# Mutation by mutation: a minibinder against a bacterial oxidoreductase

The target was a bacterial oxidoreductase FAD/NAD(P)-binding protein.

Target sequence: MKQIPFILQSKNKLTHDVYELVFTVPESIEVQPGQFVMFVLPKSGLKRAYSIAHTDGQTFTFIIKQIEWGLGSTEICSLETGEDIIGMVPLGHFVLRDTPSPKLFIGTGTGFAPLYAMIRALEESQSWVKSHFIFGVREQKDSFYLDELQRIQKKYPTFSFELSLSRENIPWFAHGYVTDFLKNPETVNQFSEFYLCGSPAMVQDTRAKLEELGVPKEQVFFEQY

Starting binder sequence: MAPISERIKFHEKVKKKAIRLLKEAKKDGGFMTPEEIKDAKKELKQVKSLLKELYAQREREKQ

In silico complex, binder last:
């Protein structure tokens, strides 16, 4: 673990309250997909963890929801291009396992970030591991990176994804909670590793459903927000 | 760390926003979920505590 400056290179609004922040660092840092940075926030004096959505060791991408009442998210999302912030990196134990086992990724909201890092690692290593990603948000307008997921799905036939909308019923997208995918045991039986990230409610419900279906606890990995 | 005046302004802005949102949610709770209300109250408590410390620090610096 190192404490180094992260210099903001770009900030892009993905939804009304979700931002993509891209930083560079002065020296290459090796991280495992799923790990996070602990930022030290100079105005609030807080430390806040954000999962790395993607990195090549020198460029770090984050997907961050700005919460209107939140000190940390308000401060980090107010950074301007060229400003820096101190971060402790790498941290975390929610990481992609290096196995040929078929993998199911289930994420809600900004829980997308560590799962996307894992998916990109599979892509970049040209691993043909069977994988499926269920991305849950309230409405279609709350989604992001769909073009990226579509690109990966086109290029790698062993990867697939679906968008699940809890508050909309739109043709071509699933409607409901991400746990609705788990109602069919035949679908779940196709996978041997389960990676969950998002709201505590989603993670808890999904873990309970997988246990009901007989999935060993050792095959279920999770991080909740 | 940022200068103390800048830190105070930032915390005051967040405090004001959180109070406004919680007041509006009391009248019409439909726009904030129970979890969001709980989180906002927790954040507001933290902001008030940090402001108390910052005001005390500013007074010490005047001496």
């Amino acid at each position: 673990m190192k404490q180094i400056p992260f210099i903001l290179q770009s900030k892009n609004k993905l939804t009304h309250d979700v931002y993509e922040l891209v930083f560079t660092v002065p020296e290459s840092i090796e991280v495992q997909p799923g790990q996070f940075v602990m930022f030290v926030l100079p105005k609030s004096g807080l430390k806040r963890a954000y999962s790395i959505a993607h990195t090549d060791g020198q460029t770090f991408t984050f997907i961050i929801k700005q919460i209107e009442w939140g000190l940390g998210s308000t401060e980090i999302c107010s950074l301007e291009t060229g400003e820096d912030i101190i971060g402790m990196v790498p941290l975390g134990h929610f990481v992609l396992r290096d196995t040929p086992s078929p993998k199911l990724f289930i994420g809600t909201g900004t829980g997308f970030a560590p799962l996307y890092a894992m998916i990109r690692a599979l892509e970049e290593s040209q691993s043909w591991v069977k994988s499926h990603f269920i991305f849950g948000v309230r409405e279609q307008k709350d989604s992001f990176y769909l073009d990226e997921l579509q690109r990966i799905q086109k290029k790698y036939p062993t990867f697939s994804f679906e968008l699940s909308l809890s508050r909309e019923n739109i043709p071509w997208f699933a409607h409901g909670y991400v746990t609705d995918f788990l109602k069919n045991p035949e679908t779940v039986n196709q996978f041997s590793e389960f990676y969950l990230c998002g709201s505590p409610a989603m993670v808890q419900d999904t873990r309970a459903k997988l246990e009901e279906l007989g999935v060993p606890k050792e095959q279920v990995f999770f991080e909740q927000y | 760390m940022a200068p103390i005046s800048e830190r105070i302004k930032f915390h005051e802005k967040v405090k004001k926003k959180a109070i406004r949102l919680l007041k509006e949610a009391k009248k019409d709770g439909g726009f904030m979920t129970p979890e969001e209300i709980k989180d906002a109250k927790k954040e507001l408590k933290q902001v008030k505590s940090l402001l108390k410390e910052l005001y005390a620090q500013r007074e010490r610096e005047k001496q």

All structures and binding effects described here were predicted by computer, and none was measured in a laboratory.

## Design 1: E36I

E36I was predicted to make a far poorer binder than the starting design. Glu36, on the binder's second helix, had rested against the target's Trp69, and with isoleucine there the binder could not be placed reliably. Although tryptophan often favors hydrophobic neighbors, this spot may have needed a longer, polar side chain.

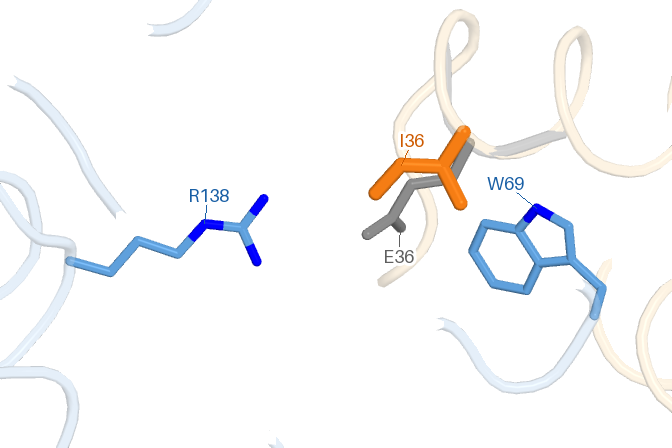
E36I overlaid on the earlier pose near target Trp69 and Arg138, with the old side chain gray, the new one orange and target residues blue. These views use one predicted model apiece and draw its polar contacts as dashes; the description keeps to bonds found in a majority of the models.

## Design 2: R7M, H11K, V14L and L21I

The prediction placed R7M, H11K, V14L and L21I together below the starting design. Along the binder's first helix, Arg7 had hydrogen-bonded to the backbone of target Lys43, His11 and Val14 had shared target Leu71, and Leu21 had touched target Glu68. No dependable complex emerged, and the loss could not be assigned to any one mutation.

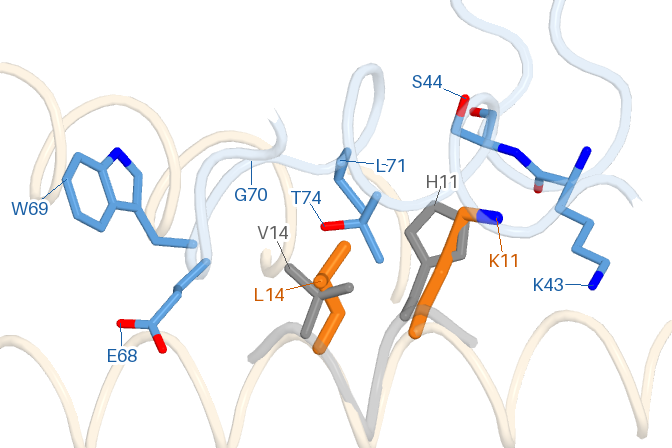
V14L and H11K overlaid on the earlier pose, with target residues including Ser44 and Leu71.

## Design 3: L21M

L21M weakened predicted binding relative to the starting design. The binder's Leu21 had lain against Glu68 in a target loop, whereas the methionine version had no clear binding position. Both side chains are hydrophobic and similar in size, so leucine's particular shape may have mattered.

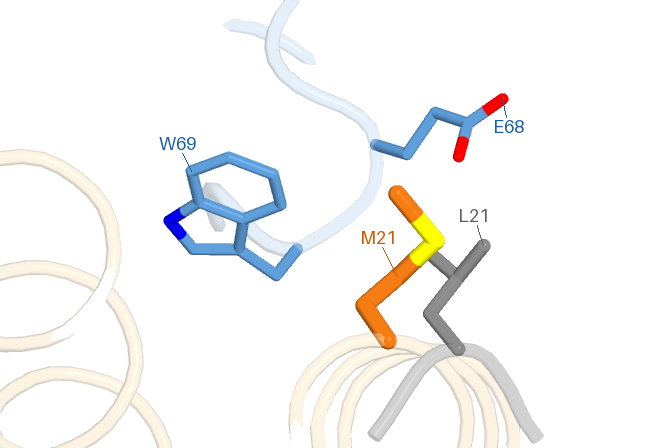
L21M beside target Glu68 and Trp69.

## Design 4: D39T

With D39T, the binder was expected to be much poorer than the starting design. Asp39, on its second helix, had formed a hydrogen bond with target Trp69. Threonine lacks aspartate's charge and may have been a worse partner for the ring NH of tryptophan, but the new complex was too uncertain to check this.

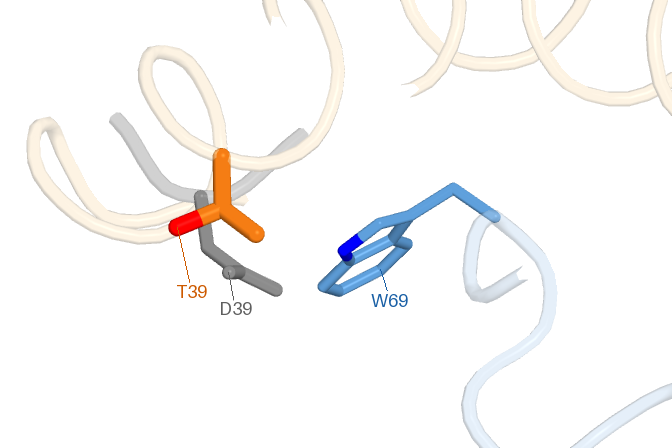
D39T beside target Trp69.

## Design 5: H11L

H11L ranked far above the starting design in predicted binding and was carried forward. Like histidine before it, Leu11 on the binder's first helix touched target Ser44 and Leu71. Elsewhere, binder Arg7 gained a hydrogen bond to the backbone of target Ser44, and binder Gln46 reached target Leu46. Leucine plausibly fitted this space better than a rigid ring, letting both helices settle against the target.

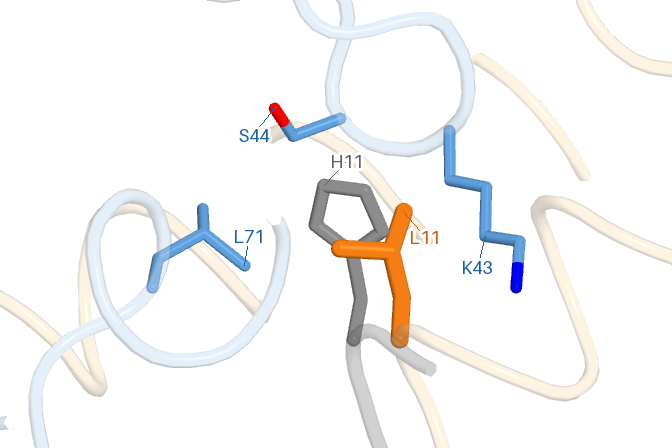
H11L near target Lys43, Ser44 and Leu71.

## Design 6: E43F

E43F left predicted binding about where the best design so far had it, and was not kept. Glu43, on the binder's second helix, had touched target Trp69 and Gly70 and hydrogen-bonded to the backbone of target Leu71. Phenylalanine touched all three without that bond, while binder Arg7 lost its bond to target Ser44. Added nonpolar contact may have roughly repaid the losses.

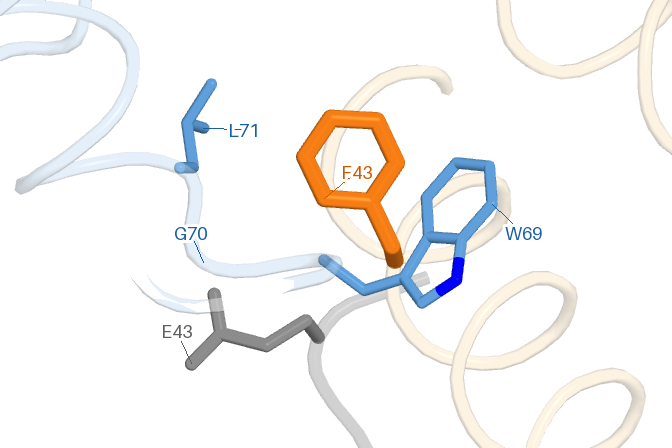
E43F near target Trp69, Gly70 and Leu71.

## Design 7: L11F

L11F gave a far poorer predicted binder than the best design so far. Phenylalanine kept leucine's contacts with target Ser44 and Leu71 and added target Lys43. However, binder Met1 came away from target Pro42 and Gly45, and binder Ala2 lost its backbone hydrogen bond with that proline. The bulky ring may have shifted the helix enough to detach the binder's N-terminus, a reminder to look beyond the mutated residue.

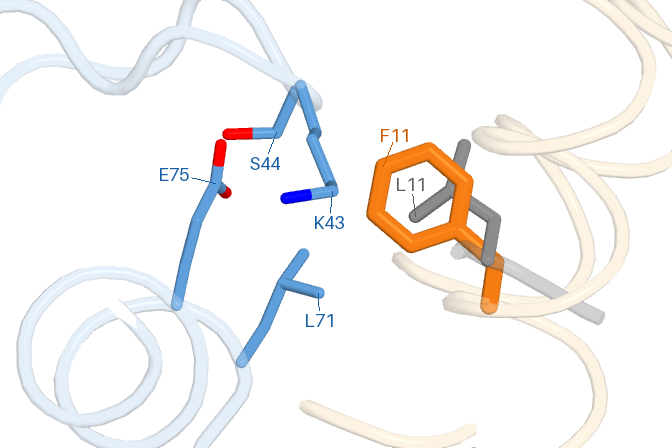
L11F among target Lys43, Ser44, Leu71 and Glu75.

## Design 8: F10I

Modelling put F10I far below the best design so far. Phe10, on the binder's first helix, had spanned the target's loop residue Lys43 and its helical residues Leu71, Thr74 and Glu75. With isoleucine, no trustworthy arrangement was found. A smaller, branched side chain probably could not cover the surface that the flat ring had bridged.

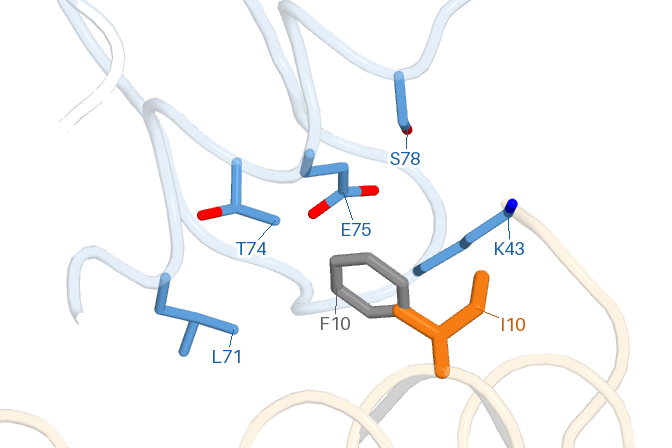
F10I overlaid on the earlier pose, with target Lys43, Leu71, Thr74, Glu75 and Ser78.

## Design 9: L21D

L21D greatly weakened computed binding compared with the best design so far. Leucine had touched target Glu68, but aspartate met target Trp69 instead. Other contacts moved too: binder Leu11 left target Leu71, and binder Glu36 left target Trp69. Repulsion between the new carboxylate and target Glu68 may have added to the cost of losing leucine's fit.

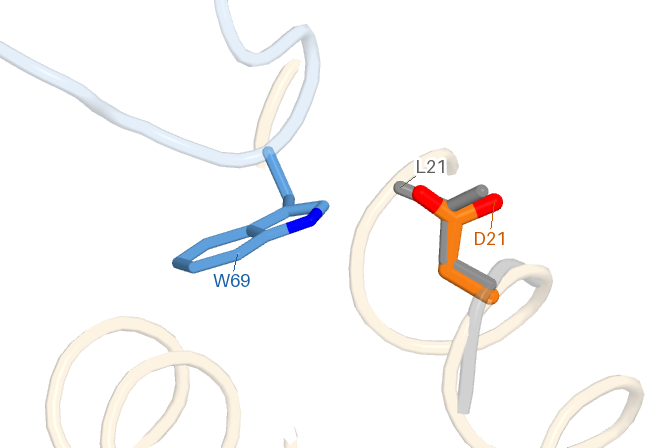
L21D near target Trp69, with the old binder overlaid on the new pose.

## Design 10: E36Q

The E36Q binder was predicted to be on par with the best design so far, so Glu36 stayed. Glutamine lay against target Trp69 just as glutamate had. Set beside E36I, this suggested that the position depended on side-chain shape or polarity more than on negative charge.

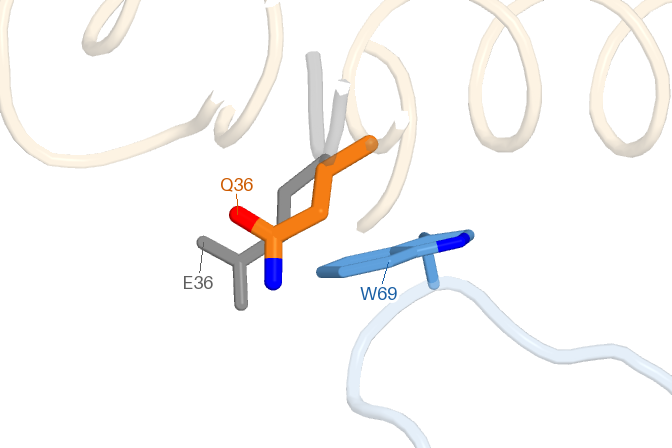
E36Q beside target Trp69.

## Design 11: A18V

The prediction placed A18V above the best design so far, and it was retained alongside H11L. Ala18, on the binder's first helix, had made no consistent contact with the target. Valine reached target Trp69, and neighboring binder Lys17 gained a hydrogen bond to the backbone of target Glu68. The extra methyl groups probably filled unused space beside the tryptophan.

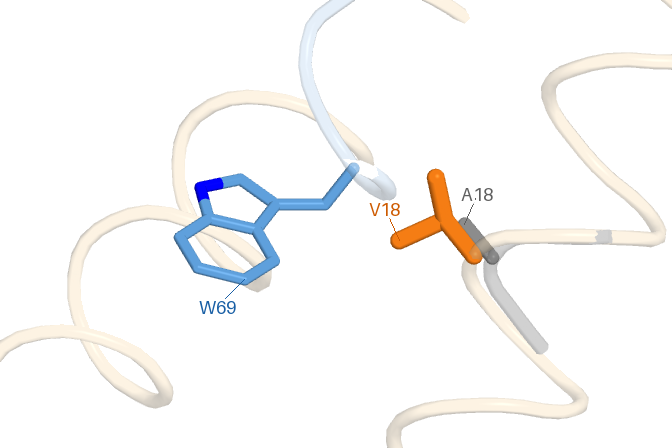
A18V beside target Trp69.

## Design 12: V14Q

V14Q left modelled binding essentially unchanged from the best design so far and was set aside. Val14, on the binder's first helix, had touched target Leu71. Glutamine kept that contact, reached target Thr74 and hydrogen-bonded to the backbone of target Trp69, although binder Lys17 lost its packing against target Glu68. The cost of stripping water from the amide may have offset the new bond.

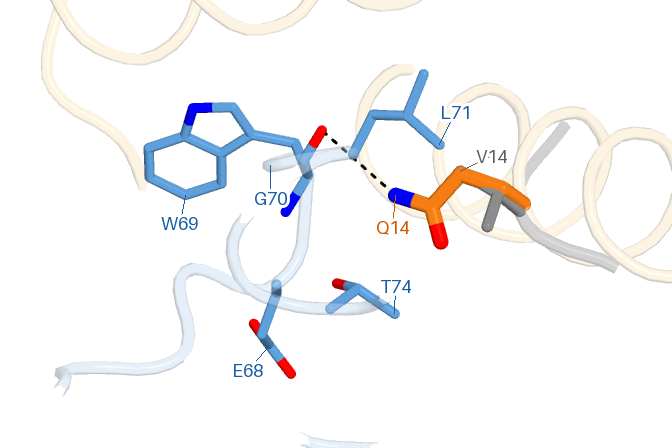
V14Q among target Glu68, Trp69, Gly70, Leu71 and Thr74.

## Design 13: V14F

V14F was predicted to make a better binder than the best design so far, and it joined H11L and A18V. Where valine had met only target Leu71, phenylalanine also covered target Trp69, Gly70 and Thr74. Glycine has no side chain, so the target plausibly offered room there for a flat ring to lie close to its backbone.

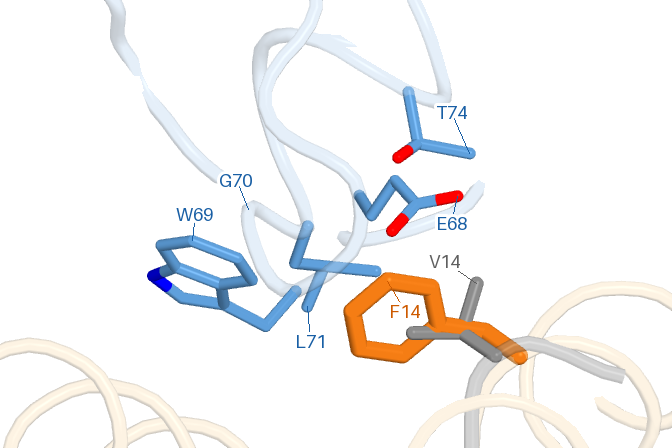
V14F among target Glu68, Trp69, Gly70, Leu71 and Thr74.

## Design 14: K42E, E43N, Q46L and L50I

Together, K42E, E43N, Q46L and L50I ranked above the best design so far in predicted binding, and all four were carried forward.

By this stage, Glu43, Gln46 and Leu50 on the binder's second helix had only grazed the target. Now binder Asn43 lay against target Trp69 and Gly70 and hydrogen-bonded to the backbone of target Leu71. The binder's Leu46 met the target's own Leu46 and Leu71, and binder Ile50 met target Ser44 and Leu46. Binder position 42 made no lasting contact before or after.

Binder Asp39 also gained a hydrogen bond and packing with target Trp69, while binder Phe10 lost target Leu71. The second helix seemed better seated, but no single mutation could be credited.

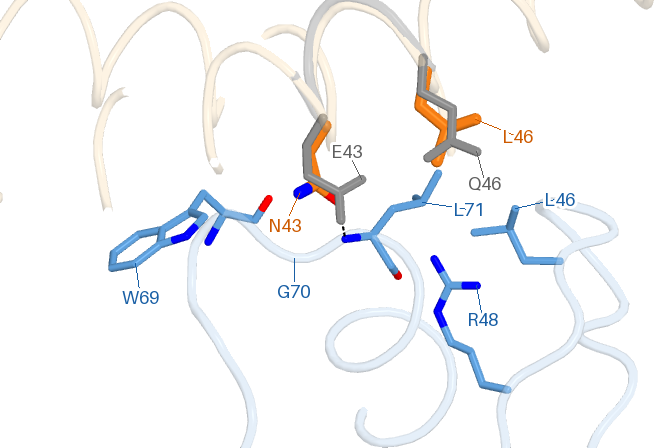
E43N and Q46L near target Leu46, Arg48, Trp69, Gly70 and Leu71.

## Design 15: M1L, L11N, I37V and D39E

M1L, L11N, I37V and D39E left predicted binding level with the best design so far and were not adopted. Binder Leu1 kept target Pro42 but lost Gly45. Binder Asn11 traded leucine's contacts with target Ser44 and Leu71 for a hydrogen bond to the backbone of target Lys43. Binder Glu39 preserved the bond to target Trp69, and position 37 still had no regular partner.

Binder Arg7 also gained a backbone bond with target Ser44, so polar contacts may have compensated for lost packing. In this combination, at least, position 11 did not have to be hydrophobic.

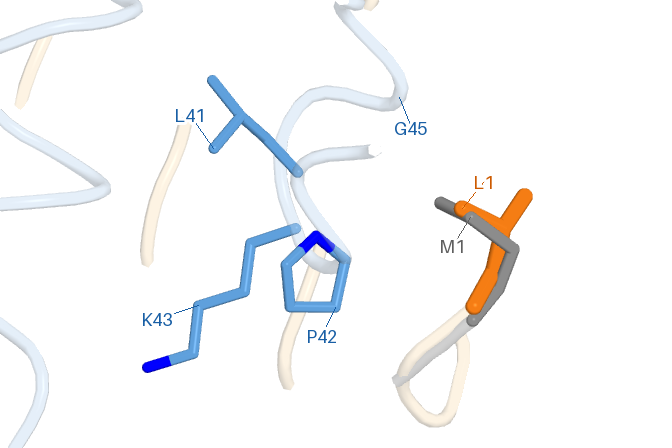
M1L near target Leu41, Pro42, Lys43 and Gly45.

## Design 16: R7D

R7D was expected to give a poorer binder than the best design so far. Aspartate still touched target Lys43 but lacked arginine's hydrogen bond to its backbone. Binder Met1 also left target Pro42 and Gly45, and binder Ala2 lost its backbone bond. An acid beside a lysine can look attractive, but arginine's long reach and ability to donate hydrogen bonds apparently mattered more.

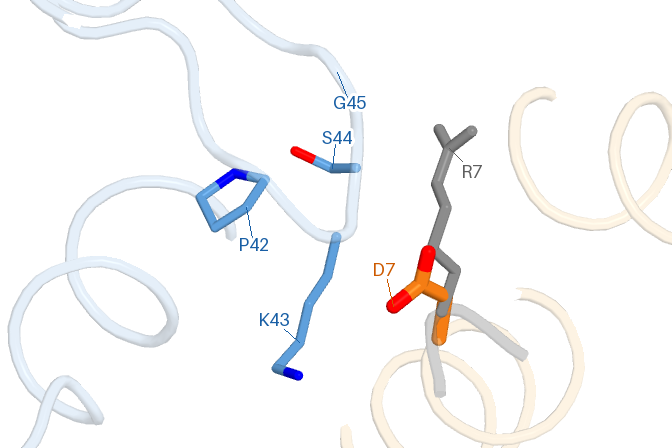
R7D near target Pro42, Lys43, Ser44 and Gly45.

## Design 17: L11K, F14W, E36R and N43D

Modelling placed L11K, F14W, E36R and N43D far below the best design so far. Each replaced binder residue had touched target Trp69, Leu71 or both, and the mutant had no reliable placement. New charges and a larger ring may have disrupted this largely nonpolar patch, but there were no contacts to show which mutation was responsible.

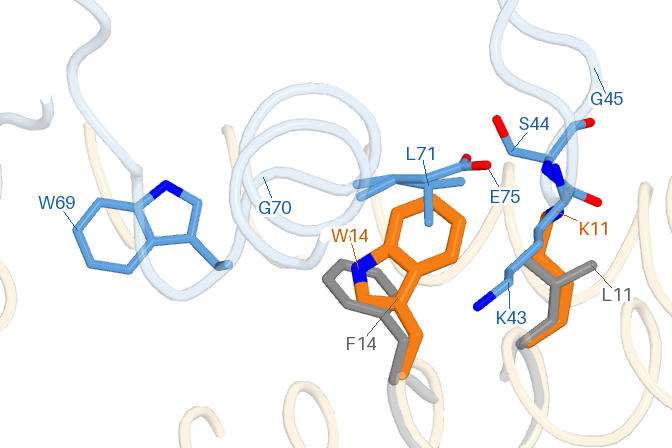
F14W and L11K overlaid on the earlier pose, with target residues including Ser44, Trp69 and Leu71.

## The best design and what the target favored

Design 14 was the best overall, carrying H11L, V14F, A18V, K42E, E43N, Q46L and L50I. It was predicted to bind far better than the starting design, with a confidently modelled interface.

Final binder sequence: MAPISERIKFLEKFKKKVIRLLKEAKKDGGFMTPEEIKDAKENLKLVKSILKELYAQREREKQ

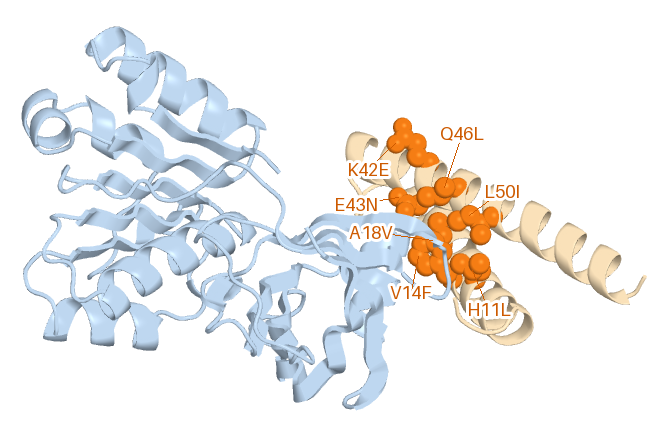
The whole final complex, with the target pale blue, the binder pale orange and the side chains that differ from the start as orange spheres.

The predictions favored a binder that surrounded target Trp69 and Leu71 with both helices. On the binder's first helix, that meant phenylalanine at positions 10 and 14, leucine at 11 and 21, and valine at 18. On the second, it meant glutamate or glutamine at 36 and a carboxylate at 39 to hydrogen-bond with target Trp69. Binder Asn43 and the hydrophobic Leu46 and Ile50 were favored as part of a group. The target loop from Pro42 to Gly45 offered another anchor, through hydrogen bonds from its backbone to binder Ala2 and Arg7.

Among binder changes, the predictions argued against a ring at position 11, isoleucine at 10 or 36, threonine at 39, aspartate at 7 or 21, and even methionine at 21. They favored nonpolar side chains sized to the available space, added without disturbing the binder's hold on the target's backbone.